The target is a DUF2442 domain-containing protein from Dyadobacter.

Target sequence: MTLTINVTAAEYLSDYKILVKFNDSTQQILDFEDFFIANPHPQHDIYRNKEHFKNFKIEKGTLVWGEDWDLIFPVEQLHAGHIQF

Starting minibinder: SELFRRIMKMSAVLHVELLFRDGPYVSKEDKEKFRRFMKKQARYGKKYGISPEKMEEYAEEVEELLLKYESFDEELKKIVDELFDEFFKKAQ

A model of the two together, with the target as the first chain:
């Protein structure tokens, strides 16, 4: 039985980089810039504004943006340090 | 466009997976968030001829699946993938 991985803390660093800590005591510095470049979409593009980008939340054990989950990521990708798209 | 469809599908499927992270019980509030998310996505797709009503119907079908499944496994993922393709085709 594997441990379910959850984000436990996250800190905006700079640009599109976030330090993310997990319940297995590991951490990643994630850079979301390439995601925005590869995945243009009106619902994503508002979070290219850094003021909006840094206003994320931890919800359901992952990072979410917006009141209605405008942008979310699989926690497994955050944990691996590799966002797939 | 194909890019818009791919991104919308990827996002929609990830949202269904998120609904199951708190276990088999999905709250009314989370279901409403999913519906609003799908409506917002469909509105952005309206210039590509995507019907917001048809994508809301997709969301309703997904909510019925939530009653039958306790987790987001490979079987459910396949069903959700195929359902999205069906409704997206009808939404155009």
């Amino acid at each position: 039985m594997t441990l379910t991985i959850n984000v436990t803390a996250a800190e905006y660093l700079s640009d599109y980089k976030i330090l993310v800590k997990f319940n297995d005591s590991t951490q990643q510095i994630l850079d979301f810039e390439d995601f925005f470049i590869a995945n243009p979409h009106p619902q994503h593009d508002i979070y290219r504004n850094k003021e909006h980008f840094k206003n994320f939340k931890i919800e359901k054990g992952t990072l979410v943006w917006g009141e209605d989950w405008d942008l979310i990521f699989p926690v497994e990708q955050l944990h691996a340090g590799h966002i797939q798209f | 466009s194909e890019l818009f469809r791919r991104i919308m599908k990827m996002s929609a499927v990830l949202h269904v997976e998120l609904l199951f992270r708190d276990g088999p019980y999905v709250s009314k509030e989370d279901k409403e968030k999913f519906r609003r998310f799908m409506k917002k996505q469909a509105r952005y797709g309206k210039k590509y001829g995507i019907s917001p009503e048809k994508m809301e119907e997709y969301a309703e079908e997904v909510e019925e699946l939530l009653l039958k499944y306790e987790s987001f496994d490979e079987e459910l993922k396949k069903i959700v993938d195929e359902l999205f393709d069906e409704f997206f085709k009808k939404a155009q």

Every structure and outcome described here is a computed prediction, with no measurement behind it.

The binder's Gln41, in helix 2, hydrogen-bonds to the target's His41. What does Q41E do?

Result: The candidate is more likely to bind, by the model, and becomes the working design. Glu41 keeps the hydrogen bond, which its negative charge may strengthen. Elsewhere, binder Met10 and Leu14 come to rest against target Phe85.

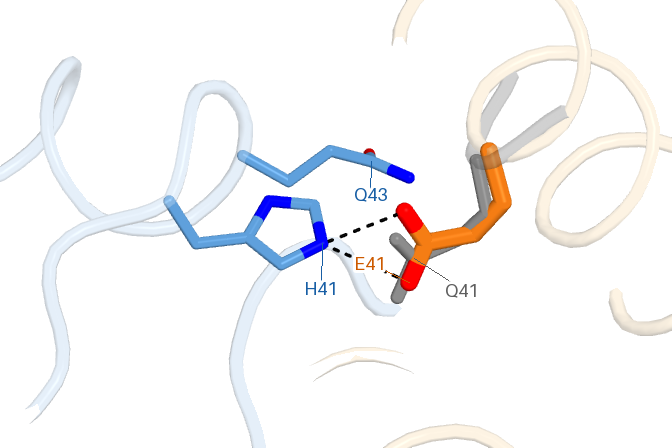
Q41E beside target His41 and Gln43, with the old side chain in gray, the new one in orange and target residues in blue. The close-ups each come from a single predicted structure, whose polar contacts are dashed; the text follows the consensus of the predictions, so the two can differ.

Also in helix 2, Arg36 forms a salt bridge with target Asp68, while Lys40 pairs with both Asp68 and Asp70. How does R36Y/K40V fare?

Result: The model finds binding far less likely. Tyr36 and Val40 still touch the target, but the salt bridges are gone. That loss is the probable cause, though this candidate cannot separate the two mutations.

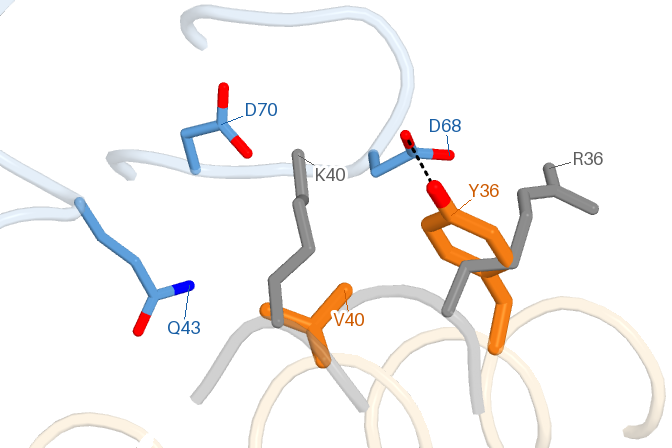
R36Y/K40V with target Gln43, Asp68 and Asp70.

What if E41Y puts an aromatic ring in place of the glutamate that bonds to target His41?

Result: Binding is predicted to be less likely. Tyr41 lies against target His41 and Gln43 and hydrogen-bonds to His44, but these contacts apparently fail to replace the charged bond to His41.

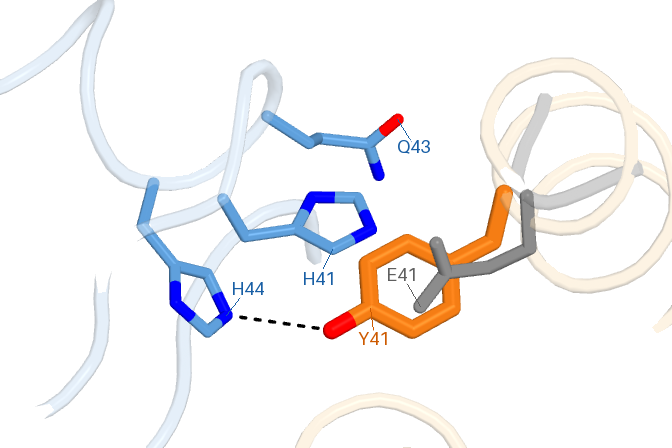
E41Y among target His41, Gln43 and His44.

Leu3, at the start of the binder's helix 1, rests on target Pro40. What comes of enlarging it with L3F?

Result: The predicted chance of binding is about the same, and Leu3 stays. Phe3 finds no lasting contact, which suggests that this position contributes little.

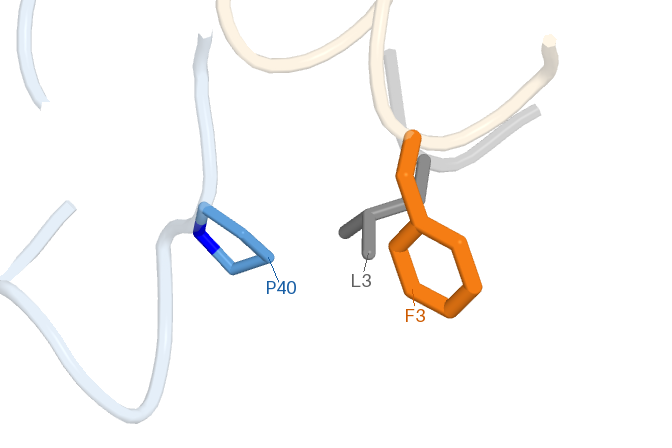
L3F near target Pro40.

R36D reverses the charge of the arginine paired with target Asp68. How does the model respond?

Result: It judges the candidate less likely to bind. Asp36 still touches Asp68, so an attraction has probably turned into a repulsion between two acidic groups.

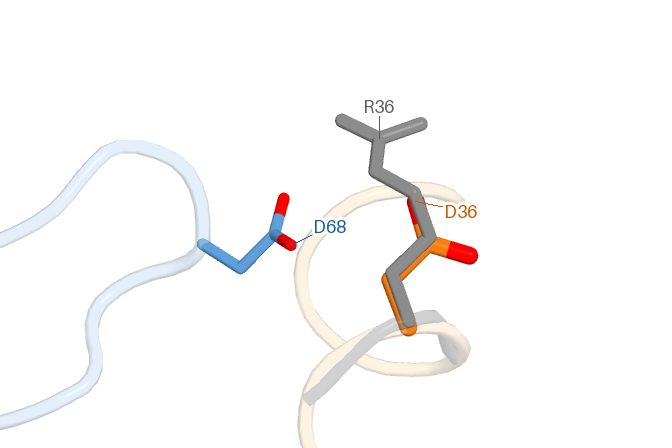
R36D with target Asp68.

Met10 in helix 1 leans on target Phe85. What happens when M10I makes this side chain shorter and branched?

Result: Binding becomes more likely in the model, and M10I joins the working design. Ile10 keeps the contact, while binder Arg6 gains a hydrogen bond to the Phe85 backbone and the backbone of binder Phe37 gains one to target Gln43. The less flexible isoleucine may offer the ring a steadier surface.

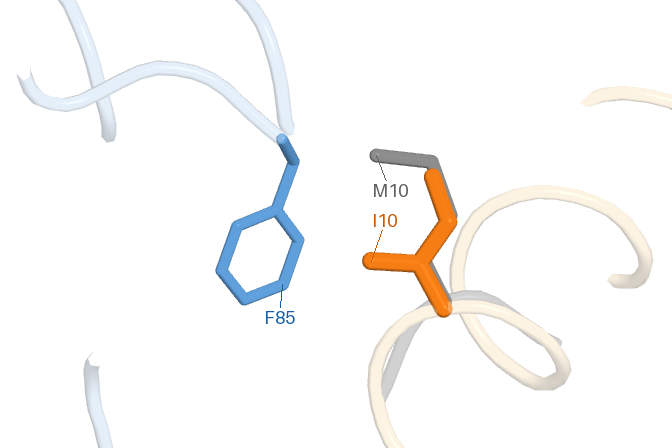
M10I beside target Phe85.

The binder's Phe4 lies against target His41 and Pro42. What is the effect of F4N?

Result: This candidate is less likely to bind, by the model. Asn4 only grazes target Pro40, and a small polar amide presumably cannot cover the histidine and proline rings as phenylalanine does.

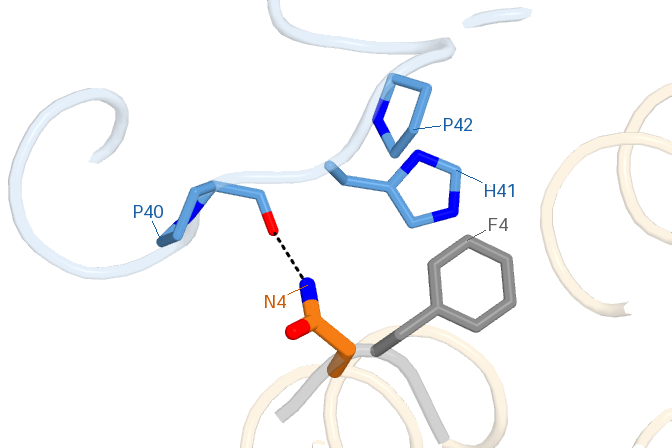
F4N with target Pro40, His41 and Pro42.

Tyr44 in helix 2 contacts target Pro42 and Gln43. Does the smaller ring of Y44H make a difference?

Result: The prediction hardly moves, so Tyr44 remains. His44 keeps the Pro42 contact and loses the one with Gln43, hinting that a ring against the proline is enough.

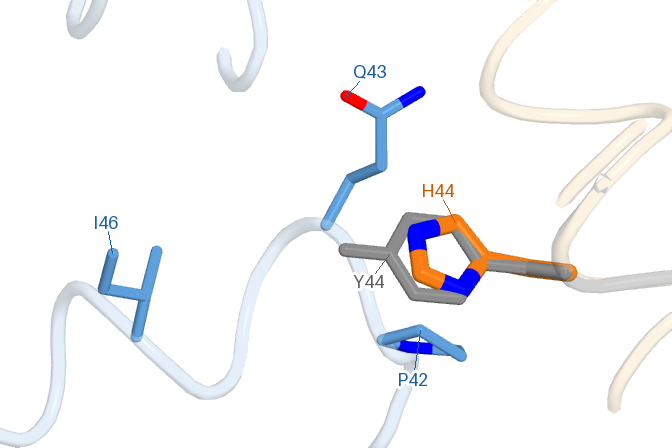
Y44H near target Pro42, Gln43 and Ile46.

Leu14 in helix 1 sits on the target's Ile72, Pro74 and Phe85. How does L14T turn out?

Result: The modelled likelihood of binding falls. Thr14 reaches Ile72 and Pro74 but no longer Phe85. A short, partly polar side chain seems a poor match for this hydrophobic patch.

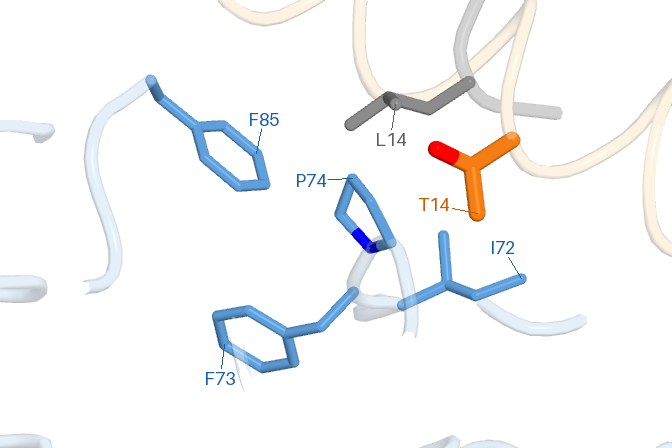
L14T with target Ile72, Phe73, Pro74 and Phe85.

The binder's Met8 only brushes target His41. What follows from placing a ring there with M8Y?

Result: The candidate is predicted to be less likely to bind. Tyr8 settles against target His41 and Pro42, but binder Phe4 loses its contact with His41. The two rings may be competing for one surface.

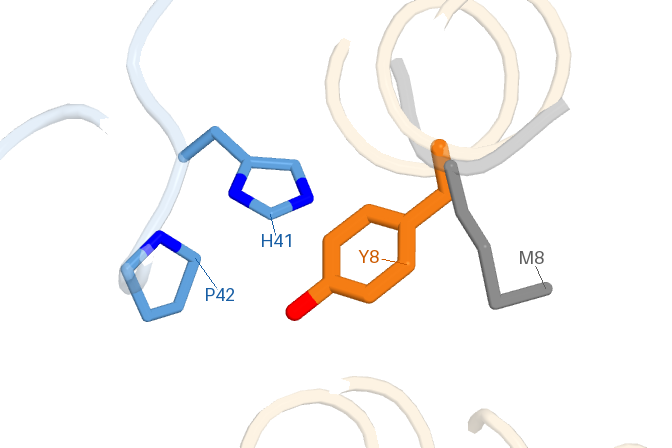
M8Y beside target His41 and Pro42.

Phe34 in helix 2 makes just a glancing contact with target Trp69. What does F34D do?

Result: Binding is far less likely, by the model, which can no longer place the binder with confidence. So slight a contact cannot explain this. Phe34 may support the binder's own hydrophobic core, where a charge would be disruptive.

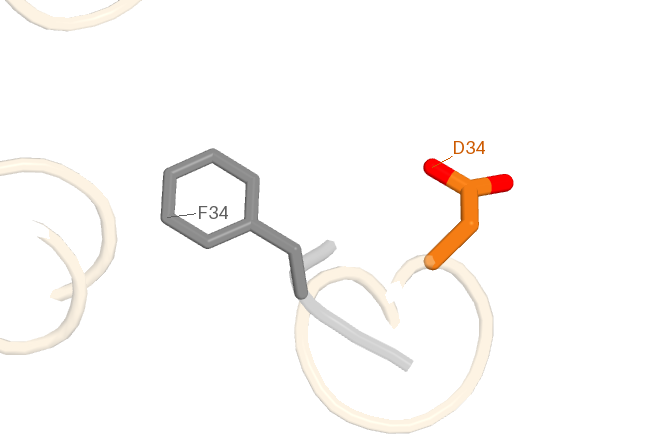
F34D, with the variant laid onto the earlier design's pose.

Binder Glu41 both touches and hydrogen-bonds to target His41. How does the nonpolar substitution E41L compare?

Result: The model rates binding as less likely. Leu41 cannot form the side-chain hydrogen bond and only skims target His41 and Gln43. Like the tyrosine candidate, it points to the value of a polar partner for His41.

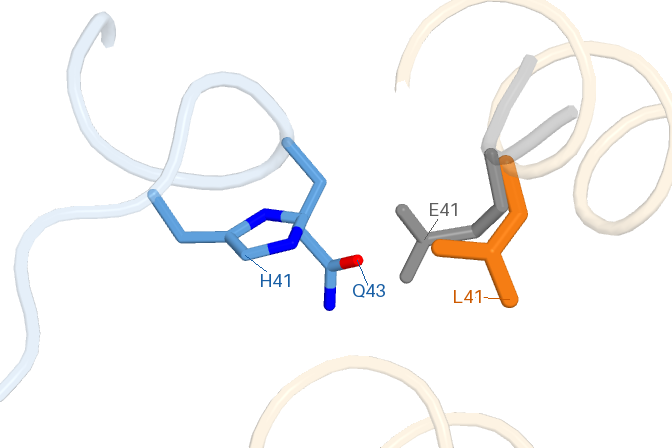
E41L with target His41 and Gln43.

Arg21 in helix 1 hydrogen-bonds to the target's Asn6 and the backbones of Ile5 and Lys60, and also touches Val75. What happens when R21A trims it to a methyl group?

Result: The candidate is about as likely to bind in the model, and Arg21 is retained. Ala21 touches only Lys60. Perhaps the lost hydrogen bonds gain little over bonds to water, or barely repay the cost of immobilizing a long side chain.

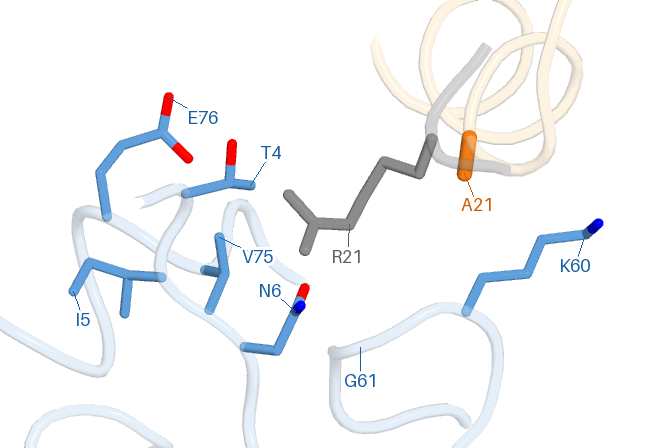
R21A with nearby target residues, including Ile5, Asn6, Lys60 and Val75.

Binder Lys40 lies along target Gln43 and forms salt bridges with Asp68 and Asp70. What does K40L do on its own?

Result: The predicted chance of binding drops sharply. Leu40 keeps the Gln43 contact but has no charge to offer the aspartates. Both candidates that replace this lysine fare very poorly, so its positive charge appears central.

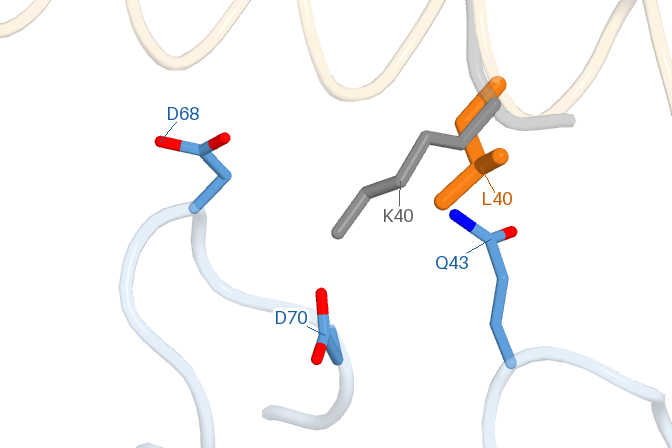
K40L among target Gln43, Asp68 and Asp70.

In helix 1, Ser11 has no consistent contact with the target, and Leu19 rests on target Trp69. How does S11Q/L19M fare?

Result: The model finds this candidate more likely to bind, and both mutations enter the working design. Gln11 reaches target His44 and Leu71 and hydrogen-bonds to the Ile72 backbone, while Met19 scarcely meets Trp69. The new contacts may explain the gain, but neither mutation is tested alone.

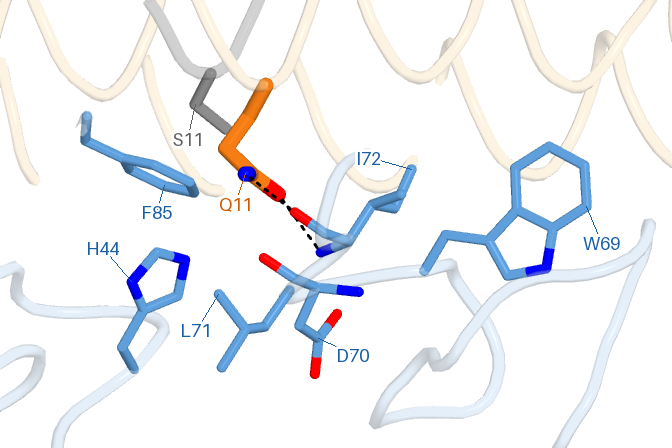
S11Q with surrounding target residues, including His44, Leu71 and Ile72.

Binder Phe34 now makes no regular contact with the target. What is the effect of F34W?

Result: Predicted binding is essentially unchanged, and Phe34 stays. Trp34 does not engage the target either. Tolerance of tryptophan but not aspartate fits the idea that the binder's fold needs a bulky hydrophobic residue here.

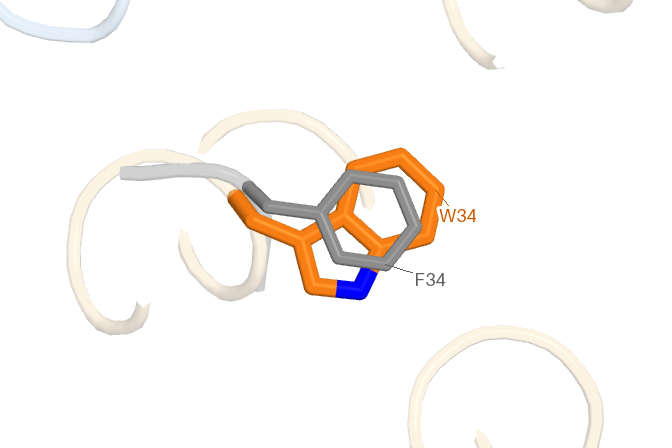
F34W in the binder, with no target residue close enough to draw.

Asp30 in helix 2 pairs with target Lys60 and touches Trp69. Does removing its charge with D30M matter?

Result: By the model, binding is about as likely as before, and the mutation is not kept. Met30 retains the Trp69 contact without the salt bridge. That bridge may be expendable because binder Asp22 also pairs with Lys60.

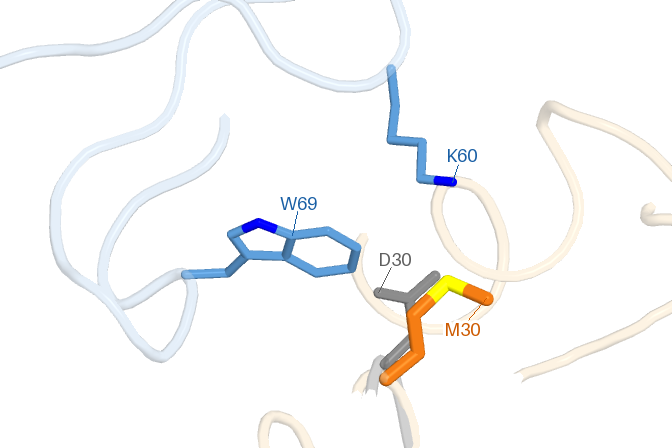
D30M beside target Lys60 and Trp69.

Binder Leu3 touches target Pro40, while Lys90, in a loop near the binder's end, has no stable target contact. What does L3Q/K90R bring?

Result: The modelled likelihood of binding holds about level, leaving the working design as it is. Gln3 still meets Pro40, and Arg90 finds no steady partner. Both positions appear tolerant of these changes.

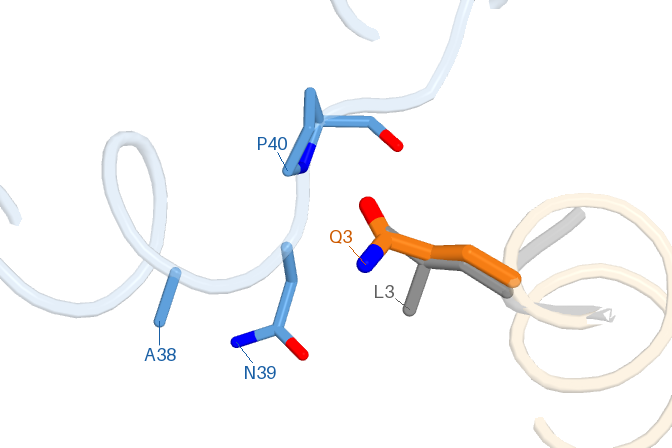
L3Q near target Ala38, Asn39 and Pro40.

The best design carries M10I/S11Q/L19M/Q41E. By the model it is far more likely to bind than the starting design, and its interface is predicted with confidence.

Final sequence: SELFRRIMKIQAVLHVELMFRDGPYVSKEDKEKFRRFMKKEARYGKKYGISPEKMEEYAEEVEELLLKYESFDEELKKIVDELFDEFFKKAQ

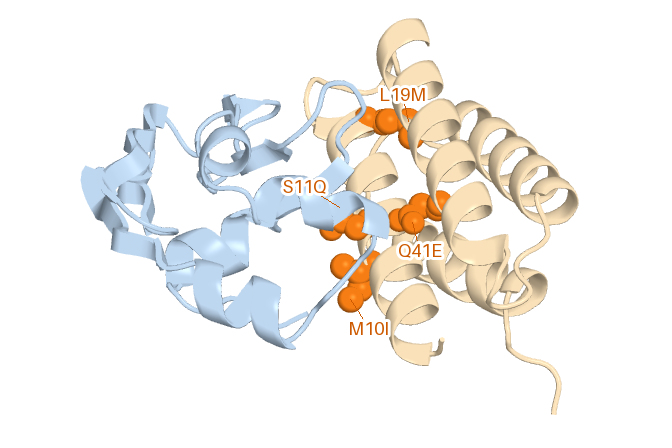
The final complex, with the target in pale blue, the binder in pale orange and the side chains that differ from the start as orange spheres.

The predictions favor a binder that meets the target's Asp68 and Asp70 with positive charge from helix 2, above all Lys40, supported by Arg36. At binder position 41 they favor a hydrogen-bond partner for target His41, with glutamate ahead of glutamine, tyrosine and leucine.

Along helix 1 they favor hydrophobic side chains: Phe4 against target His41 and Pro42, Ile10 against Phe85, and Leu14 against Ile72 and Pro74. Binder Gln11, which reaches the target backbone, is favored as a pair with Met19. Binder His15 and Leu18 cover target Trp69 and Ile72, although no candidate tests them. Binder positions 3, 21, 30 and 44 tolerate the substitutions tried, even when contacts are lost.

The changes to avoid, according to the predictions, are removing the charge at binder position 40 or reversing it at 36, putting small polar residues at 4 or 14, and adding a ring at 8 that may crowd Phe4. Position 34 is best kept large and aromatic, even though it hardly meets the target.